Fitting a minibinder to a bacterial copper chaperone

A cysteine in a surface loop, part of the cysteine pair with which such proteins carry copper, marks one end of the site on this bacterial copper chaperone. From there a helix runs past a glycine, a leucine and an isoleucine to a cluster of acidic residues, with a tyrosine-bearing loop alongside.

The target sequence is: MAEANFTFTVEGMHCSGCANLVRSILEDDVEGVTKAVVDLDRKEVEITAEDGTFNQQNAAEIMVKNGYKLV

The starting binder, 79 residues long, is: PREIVEDFRYFAENYIRYLEQRARRMPRRARRLREIIRDLRRFYAELQRALRNGASPEEIQRLFDRYENRVEREFERVR

Folding the sequences together gives this model.
């Protein structure tokens, strides 16, 4: 199974706790994501995910429900 | 200290919402997740009391960091 890396801007992260929550949402609630690494200073997340399973729009919808916007 | 208060409110509101959603989706973990929510609400009340009592910005930041770390650790145990 091929994995791919994606990098997105995340709006709504104001503190380190927000960054940890974003990581947990992506790793636990978004199908296909195996690892998420958040850079709070750059407001970015690097997602490692299974290419055939990961759906960016589904991830964005889940993130918005939790108060964060994946751009 | 208003920025710290806003950051805490935003963090707490989002985290409680997330934990409540997860508790509904995972009935086997719901009791433990609700315990974490209860702890977070208690921490929030303690932080609010400190703010009302005039705690310094430094003390508020330390409390915020402590509460974040405790809630995160508790959640990692039930992930």
């Amino acid at each position: 199974m091929a994995e791919a890396n994606f990098t997105f801007t995340v709006e709504g992260m104001h503190c380190s706790g927000c960054a940890n929550l974003v990581r947990s949402i992506l790793e636990d609630d978004v199908e296909g994501v195996t690892k998420a690494v958040v850079d709070l200073d750059r407001k970015e997340v690097e997602i490692t995910a299974e290419d055939g399973t990961f759906n960016q729009q589904n991830a964005a919808e889940i993130m918005v429900k939790n108060g964060y916007k994946l751009v | 200290p208003r920025e710290i208060v806003e950051d805490f409110r935003y963090f707490a509101e989002n985290y409680i919402r997330y934990l409540e959603q997860r508790a509904r989706r995972m009935p086997r973990r719901a009791r433990r997740l609700r315990e974490i929510i209860r702890d977070l609400r208690r921490f929030y009340a303690e932080l609010q009391r400190a703010l009302r009592n005039g705690a310094s910005p430094e003390e508020i930041q330390r409390l915020f960091d402590r509460y974040e770390n405790r809630v995160e650790r508790e959640f990692e145990r039930v992930r």

None of these binders has been made or assayed, and every structure and outcome here is computed. The binder meets the target with its first and third helices and its tail. Each trial edits the best design so far, initially the starting binder, and is compared with it. Edited residues always belong to the binder.

The first trial changes Phe11 to Leu and Tyr15 to Val, both in the first helix. Predicted affinity falls. Phe11 rests on the target's Cys15 and Gly17, and Tyr15 on its Leu21. Smaller side chains may fail to fill that space, but the variant has no reliable pose in which to check. The edits are dropped.

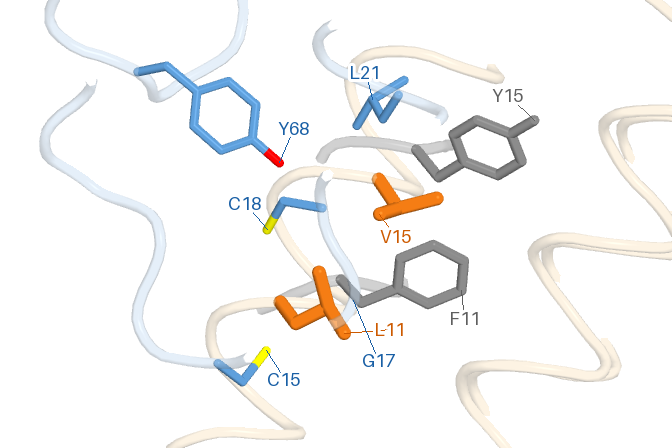
Phe11 to Leu and Tyr15 to Val near the target's Cys15, Gly17 and Leu21, with old side chains in gray, new ones in orange and target residues in blue. Only one of the repeated predictions is pictured each time, with dashes for its possible hydrogen bonds; the text counts only contacts that most of the models share.

Next, Phe11 to Arg is paired with Phe75 to Leu in the third helix, and predicted affinity falls steeply. Phe75 only grazes the target's Ser24, while Phe11 covers an uncharged patch where arginine would probably be costly to bury. The variant's placement is uncertain, and it is set aside.

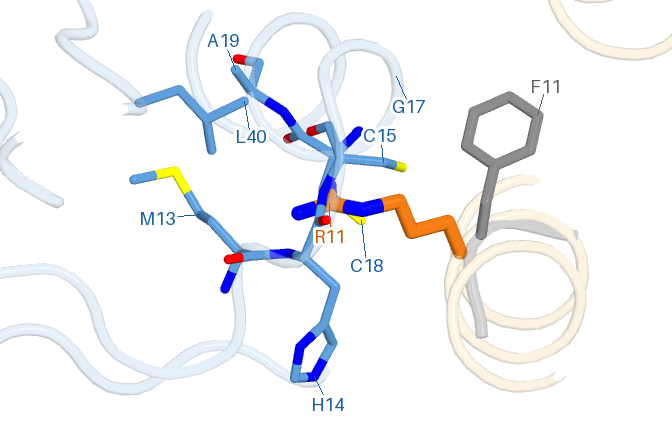
Phe11 to Arg, overlaid on the earlier pose, near the target's His14, Cys15, Gly17 and Cys18.

Phe11 to Lys, together with Phe64 to Tyr in the third helix, is expected to hurt badly. Both original rings lie against the target's Cys15, and the edits bring a charge and a hydroxyl to that nonpolar contact. No dependable pose emerges to show which matters more, and both phenylalanines stay.

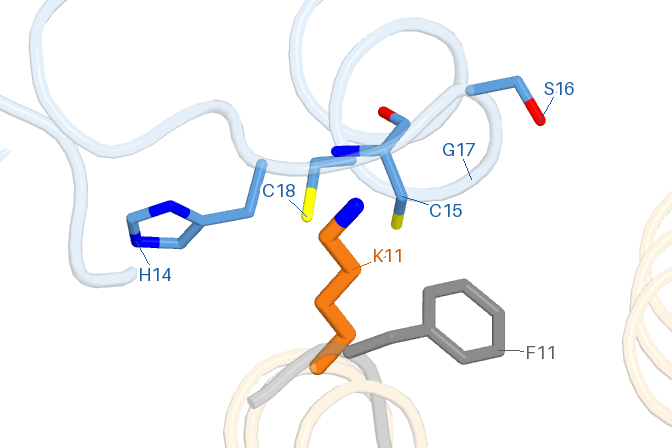
Phe11 to Lys, overlaid on the earlier pose, near the target's Cys15, Gly17 and Cys18.

With Asp7 to Ile in the first helix and Arg79 to Phe in the tail, predicted affinity holds about level. Isoleucine touches the target's His14 as aspartate did. Phe79 finds no lasting partner, giving up salt bridges to the target's Glu27 and Asp28 but also escaping the like charge of its Arg23. Elsewhere, the binder's Tyr18 gains a hydrogen bond to Asp28 and its Glu76 loses a salt bridge to Arg23. Gains and losses may cancel, and the starting design stands.

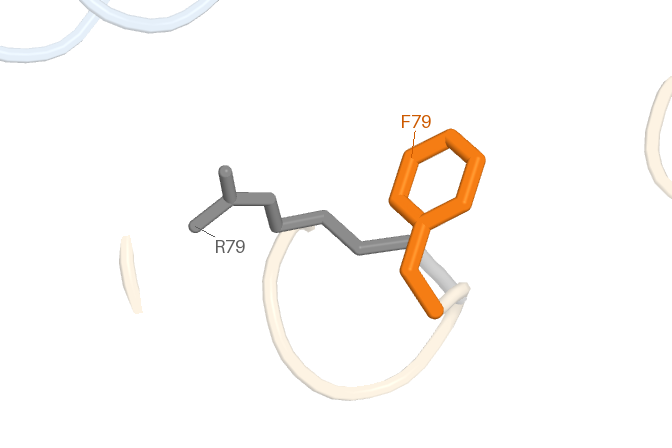
Arg79 to Phe, with the old binder overlaid on the new pose and no target residue near enough to draw.

Changing Phe75 to Leu and Glu76 to Pro, near the end of the third helix, lowers predicted affinity. Proline cannot make Glu76's salt bridge to the target's Arg23, and it tends to disrupt helices. That explanation is tentative, since the pose is unresolved and position 75 changes too. Neither edit is kept.

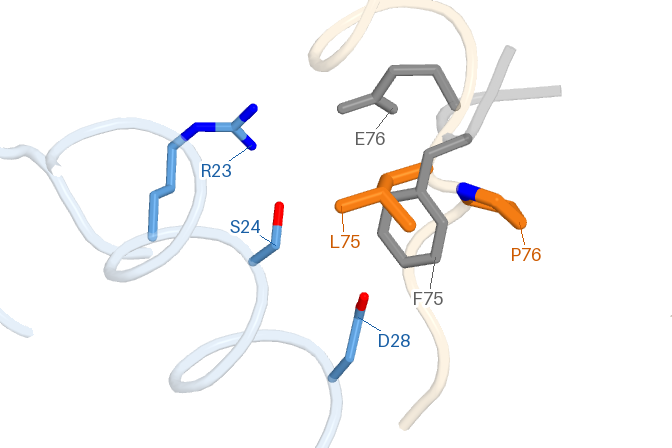
Phe75 to Leu and Glu76 to Pro near the target's Arg23, Ser24 and Asp28.

The following trial makes Tyr18 to Phe in the first helix and Phe75 to Tyr in the third. Predicted affinity rises sharply. Phe18 keeps the contacts with the target's Leu21 and Ile25 and adds Ser24 and Asp29. Tyr75, where the old ring hardly reached the target, lies against Ser24 and Asp28 and hydrogen-bonds to the latter. In effect, a hydroxyl moves from a largely nonpolar patch to a place with an acceptor waiting. The binder's Tyr10, Asn14 and Gln21 also gain hydrogen bonds, to the target's Gly12 backbone, Tyr68 and Asn66 respectively. The edits share the credit, and this becomes the best design so far.

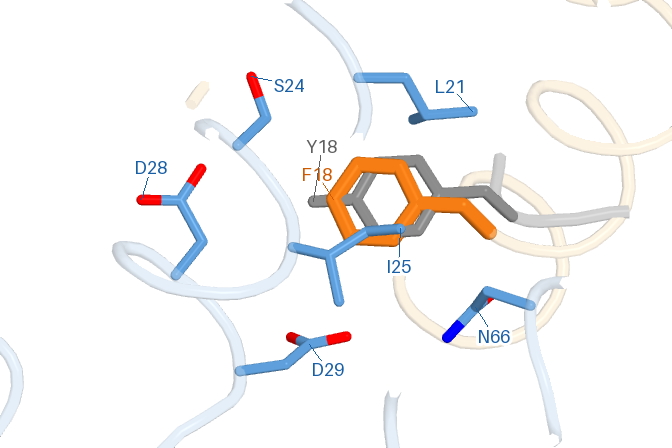
Tyr18 to Phe among the target's Leu21, Ser24, Ile25 and Asp29.

Arg17 to Glu and Arg22 to Leu, both in the first helix, bring a large drop in predicted affinity. Position 17 only brushes the target's Lys65 and Asn66 either way. Arg22, however, pairs with the target's Asp29 and hydrogen-bonds to the backbone of its Asp28, and leucine can do neither. Removing two positive charges opposite an acidic cluster is a plausible cause, and the binder's Tyr10 and Asn14 lose contacts as well. The arginines stay.

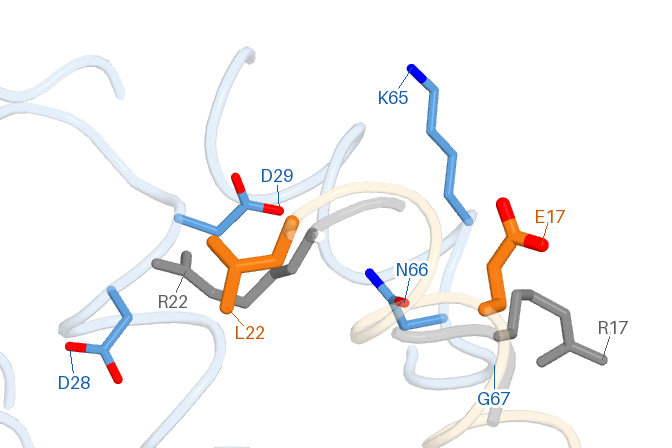
Arg17 to Glu and Arg22 to Leu near the target's Asp28, Asp29, Lys65 and Asn66.

Asn14 to Arg in the first helix, with Glu76 to Ile in the third, is expected to help. Arg14 still lies against the target's Tyr68 but lacks asparagine's hydrogen bond, and Ile76 gives up the salt bridge to its Arg23. The binder's Arg17 settles onto the target's Asn66. These contacts hardly explain the gain, though a more positive binder may suit this acidic target. Both edits are carried forward.

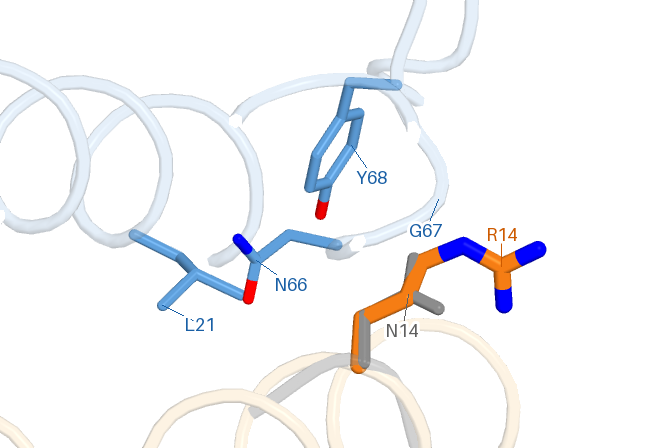
Asn14 to Arg beside the target's Asn66, Gly67 and Tyr68.

Glu72 to Phe is made alone, in the third helix, and predicted affinity rises. Glutamate offers a hydrogen bond to the target's Asn20 and a salt bridge to its Arg23, whereas phenylalanine simply lies against Asn20. Exposed polar pairs compete with water, so covering this surface with a ring may be worth more. Phe72 joins the best design so far.

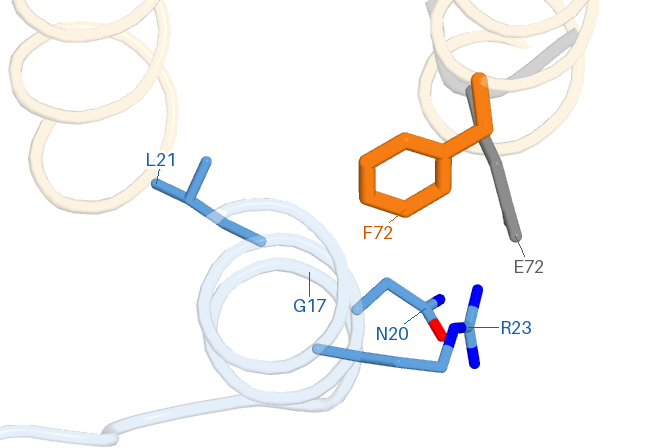
Glu72 to Phe near the target's Asn20, Leu21 and Arg23.

When Phe11 to Tyr accompanies Phe72 to Val, predicted affinity falls a long way. Tyr11 touches the target's Gly17 and Cys18, as Phe11 now does, and Val72 still touches its Asn20. The unchanged partners leave the loss unexplained, although a poorly accommodated hydroxyl or valine's smaller surface could contribute. The variant is discarded.

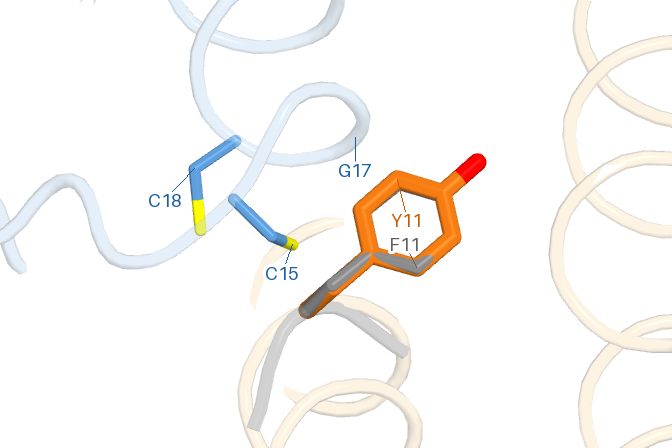
Phe11 to Tyr beside the target's Cys15, Gly17 and Cys18.

Phe72 to Asn, on its own, is expected to hurt. The short amide only skims the target's Asn20 and Arg23, and the binder's Asp7 loses its contact with the target's Cys15. This supports the idea that position 72 benefits from broad nonpolar cover, and phenylalanine is retained.

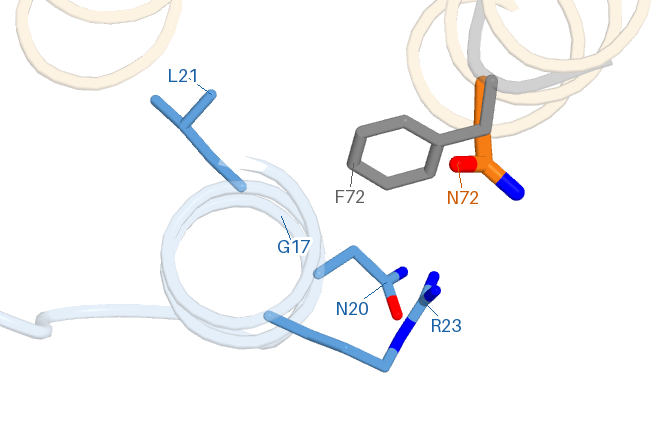
Phe72 to Asn near the target's Asn20 and Arg23.

Tyr10 to Phe in the first helix is then combined with Phe72 to Trp. Predicted affinity drops heavily. Tyr10 hydrogen-bonds to the backbone of the target's Gly12 and nestles against its His14 and Cys18, while Phe10 holds no steady contact, suggesting that the hydroxyl anchors the ring. Trp72 lies on the target's Arg23 instead of Asn20, and the binder's contacts with the target's Asn66 disappear. Either edit could be responsible, and both are dropped.

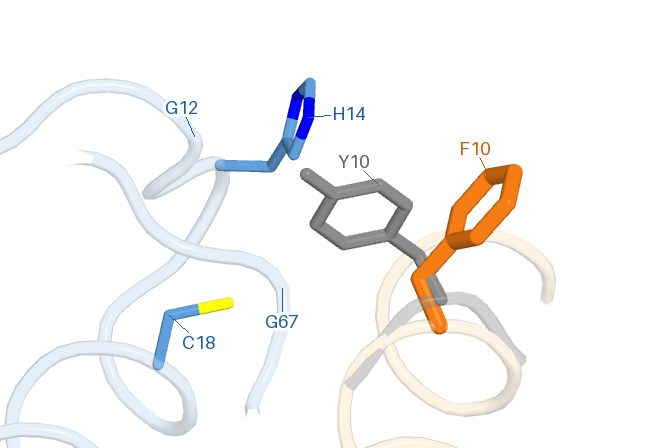
Tyr10 to Phe near the target's Gly12, His14 and Cys18.

Phe11 to Asp with Tyr75 to Ile is expected to do serious harm. One edit puts a carboxylate where a ring covered the target's Gly17 and Cys18, and the other removes the hydroxyl that bonds to its Asp28. Both ends of the interface probably suffer, though the variant cannot be placed with confidence and goes no further.

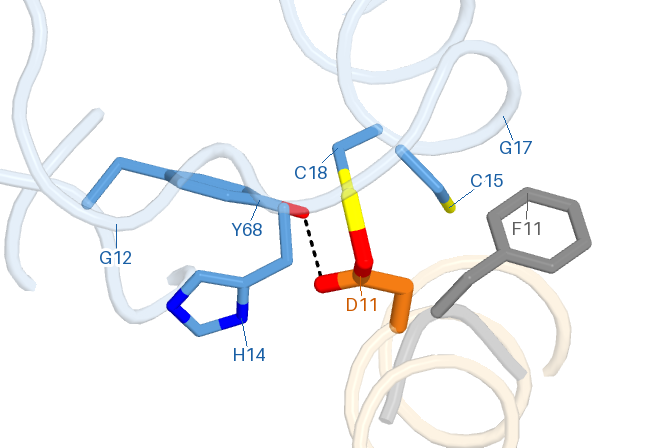
Phe11 to Asp near the target's Cys15, Gly17 and Cys18.

For Asp7 to His and Arg22 to Tyr, at opposite ends of the first helix's binding face, predicted affinity falls sharply. Asp7 sits against the target's Cys15, and Arg22 supplies a salt bridge to its Asp29 that tyrosine cannot replace. The pose is uncertain, but this is another large loss involving Arg22. The edits are not kept.

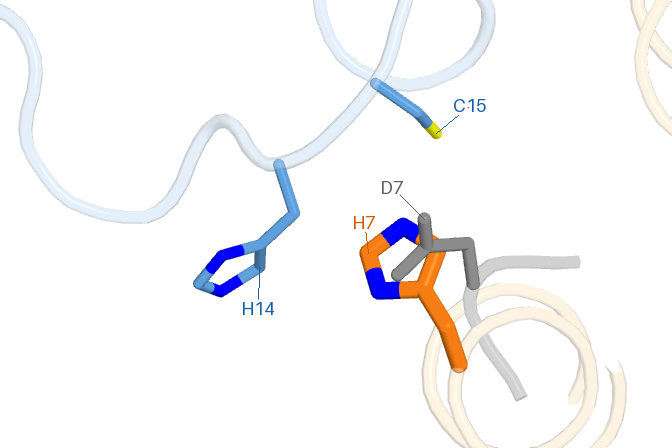
Asp7 to His beside the target's His14 and Cys15.

Arg14 to His, joined by Glu68 to Lys in the third helix, lowers predicted affinity greatly. His14 touches the target's Tyr68 and adds Gly67. Lys68 keeps glutamate's hydrogen bond to the target's Ser16 but loses those to Asn20 and the Gly17 backbone. The start of a helix, with its free backbone NH groups, generally disfavors positive charge, which may contribute. The best design so far is unchanged.

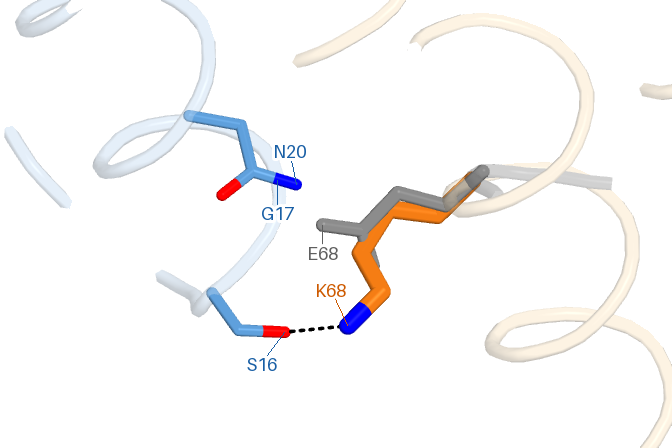
Glu68 to Lys near the target's Ser16, Gly17 and Asn20.

With Tyr15 to Met and Glu68 to Ile, predicted affinity rises. Met15 takes over the contact with the target's Leu21. Ile68 gives up all of glutamate's hydrogen bonds and simply rests on the target's Gly17, while the binder's Phe72 now reaches Leu21 too. Flexible methionine and nonpolar isoleucine may allow a closer, drier fit, though their shares cannot be separated. Both are carried forward.

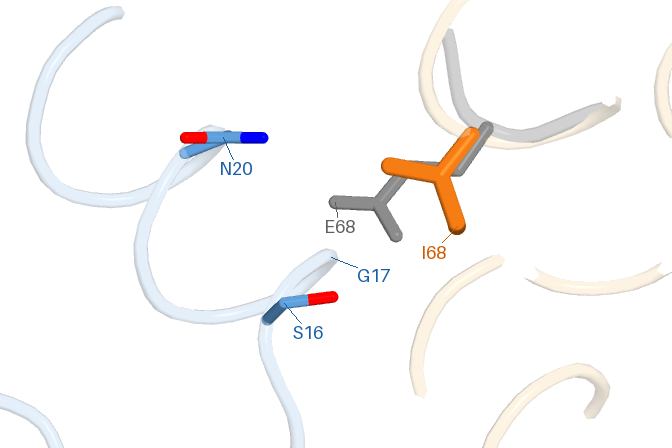
Glu68 to Ile near the target's Ser16, Gly17 and Asn20.

Phe18 to Leu and Ile68 to Gln together are expected to hurt considerably. Leu18 touches only the target's Ile25, losing Leu21 and Ser24, and the binder's Arg17 and Gln21 let go of the target's Asn66. Gln68 restores hydrogen bonds to the target's Ser16 and Gly17 backbone, but these apparently do not make up for the lost packing. The variant is set aside.

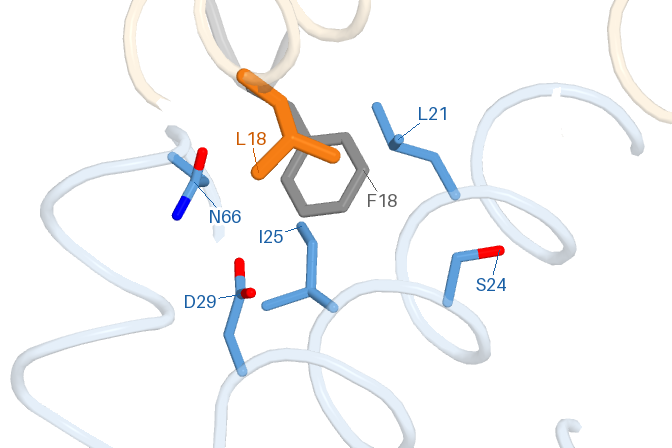
Phe18 to Leu among the target's Leu21, Ser24 and Ile25.

Arg17 to Tyr, made alone, leaves predicted affinity about the same. Tyrosine lies against the target's Asn66 as arginine did, though the binder's Gln21 loses its hydrogen bond there. Either long side chain seems able to serve at this edge, and arginine remains.

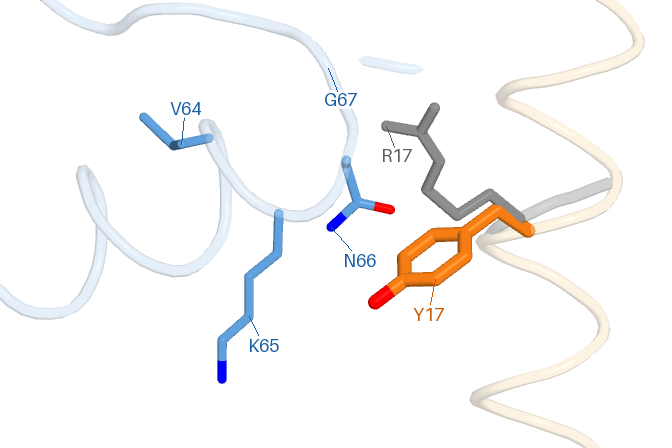
Arg17 to Tyr beside the target's Lys65, Asn66 and Gly67.

Phe18 to Asp is tried with Gln21 to Glu, also in the first helix. Predicted affinity plunges. Aspartate replaces the ring that covered the target's Leu21 and Ile25, and glutamate lacks the amide with which Gln21 bonded to its Asn66. Two new negative charges near the target's Asp29 are probably unwelcome, although no reliable pose confirms this. Both edits are dropped.

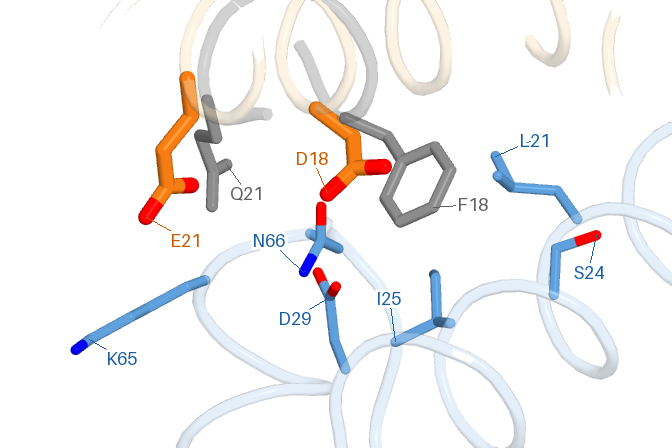
Phe18 to Asp and Gln21 to Glu, overlaid on the earlier pose, near the target's Leu21, Ile25, Asp29 and Asn66.

The best design overall carries Asn14 to Arg, Tyr15 to Met, Tyr18 to Phe, Glu68 to Ile, Glu72 to Phe, Phe75 to Tyr and Glu76 to Ile. Its predicted affinity is far above that of the starting binder, and its interface is modelled with confidence.

Its sequence is: PREIVEDFRYFAERMIRFLEQRARRMPRRARRLREIIRDLRRFYAELQRALRNGASPEEIQRLFDRYINRVFREYIRVR

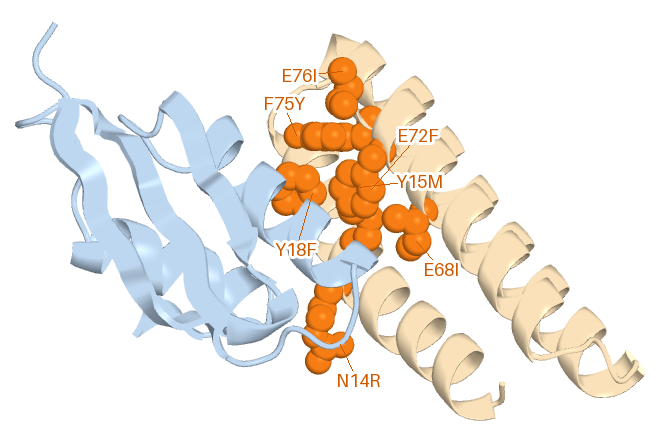
The final complex, with the target in pale blue, the binder in pale orange and the side chains that differ from the start as orange spheres.

The predictions favor a binder that covers the target's cysteines and the adjoining helix with nonpolar side chains. Phe11 and Phe64 lie over the cysteine region, Ile68 over the target's Gly17, Met15 and Phe18 over its Leu21, and Phe72 over its Asn20 and Leu21. The evidence is cleanest at position 72, where phenylalanine outperforms glutamate and asparagine in single edits. Every replacement of Phe11 or Phe18 comes with a predicted loss, though always alongside a second edit.

Around that core, the predictions favor well-placed polar groups: binder tyrosines at 10 and 75 to bond with the target's Gly12 backbone and Asp28, and arginine at 22, joined by the untested Arg25, facing its Asp29. Arg14 lies on the target's Tyr68, and position 17 accepts arginine or tyrosine against its Asn66. The changes they argue against are charges or smaller side chains at binder positions 11 and 18, removal of positive charge opposite the acidic cluster, and trading close nonpolar packing for extra hydrogen bonds.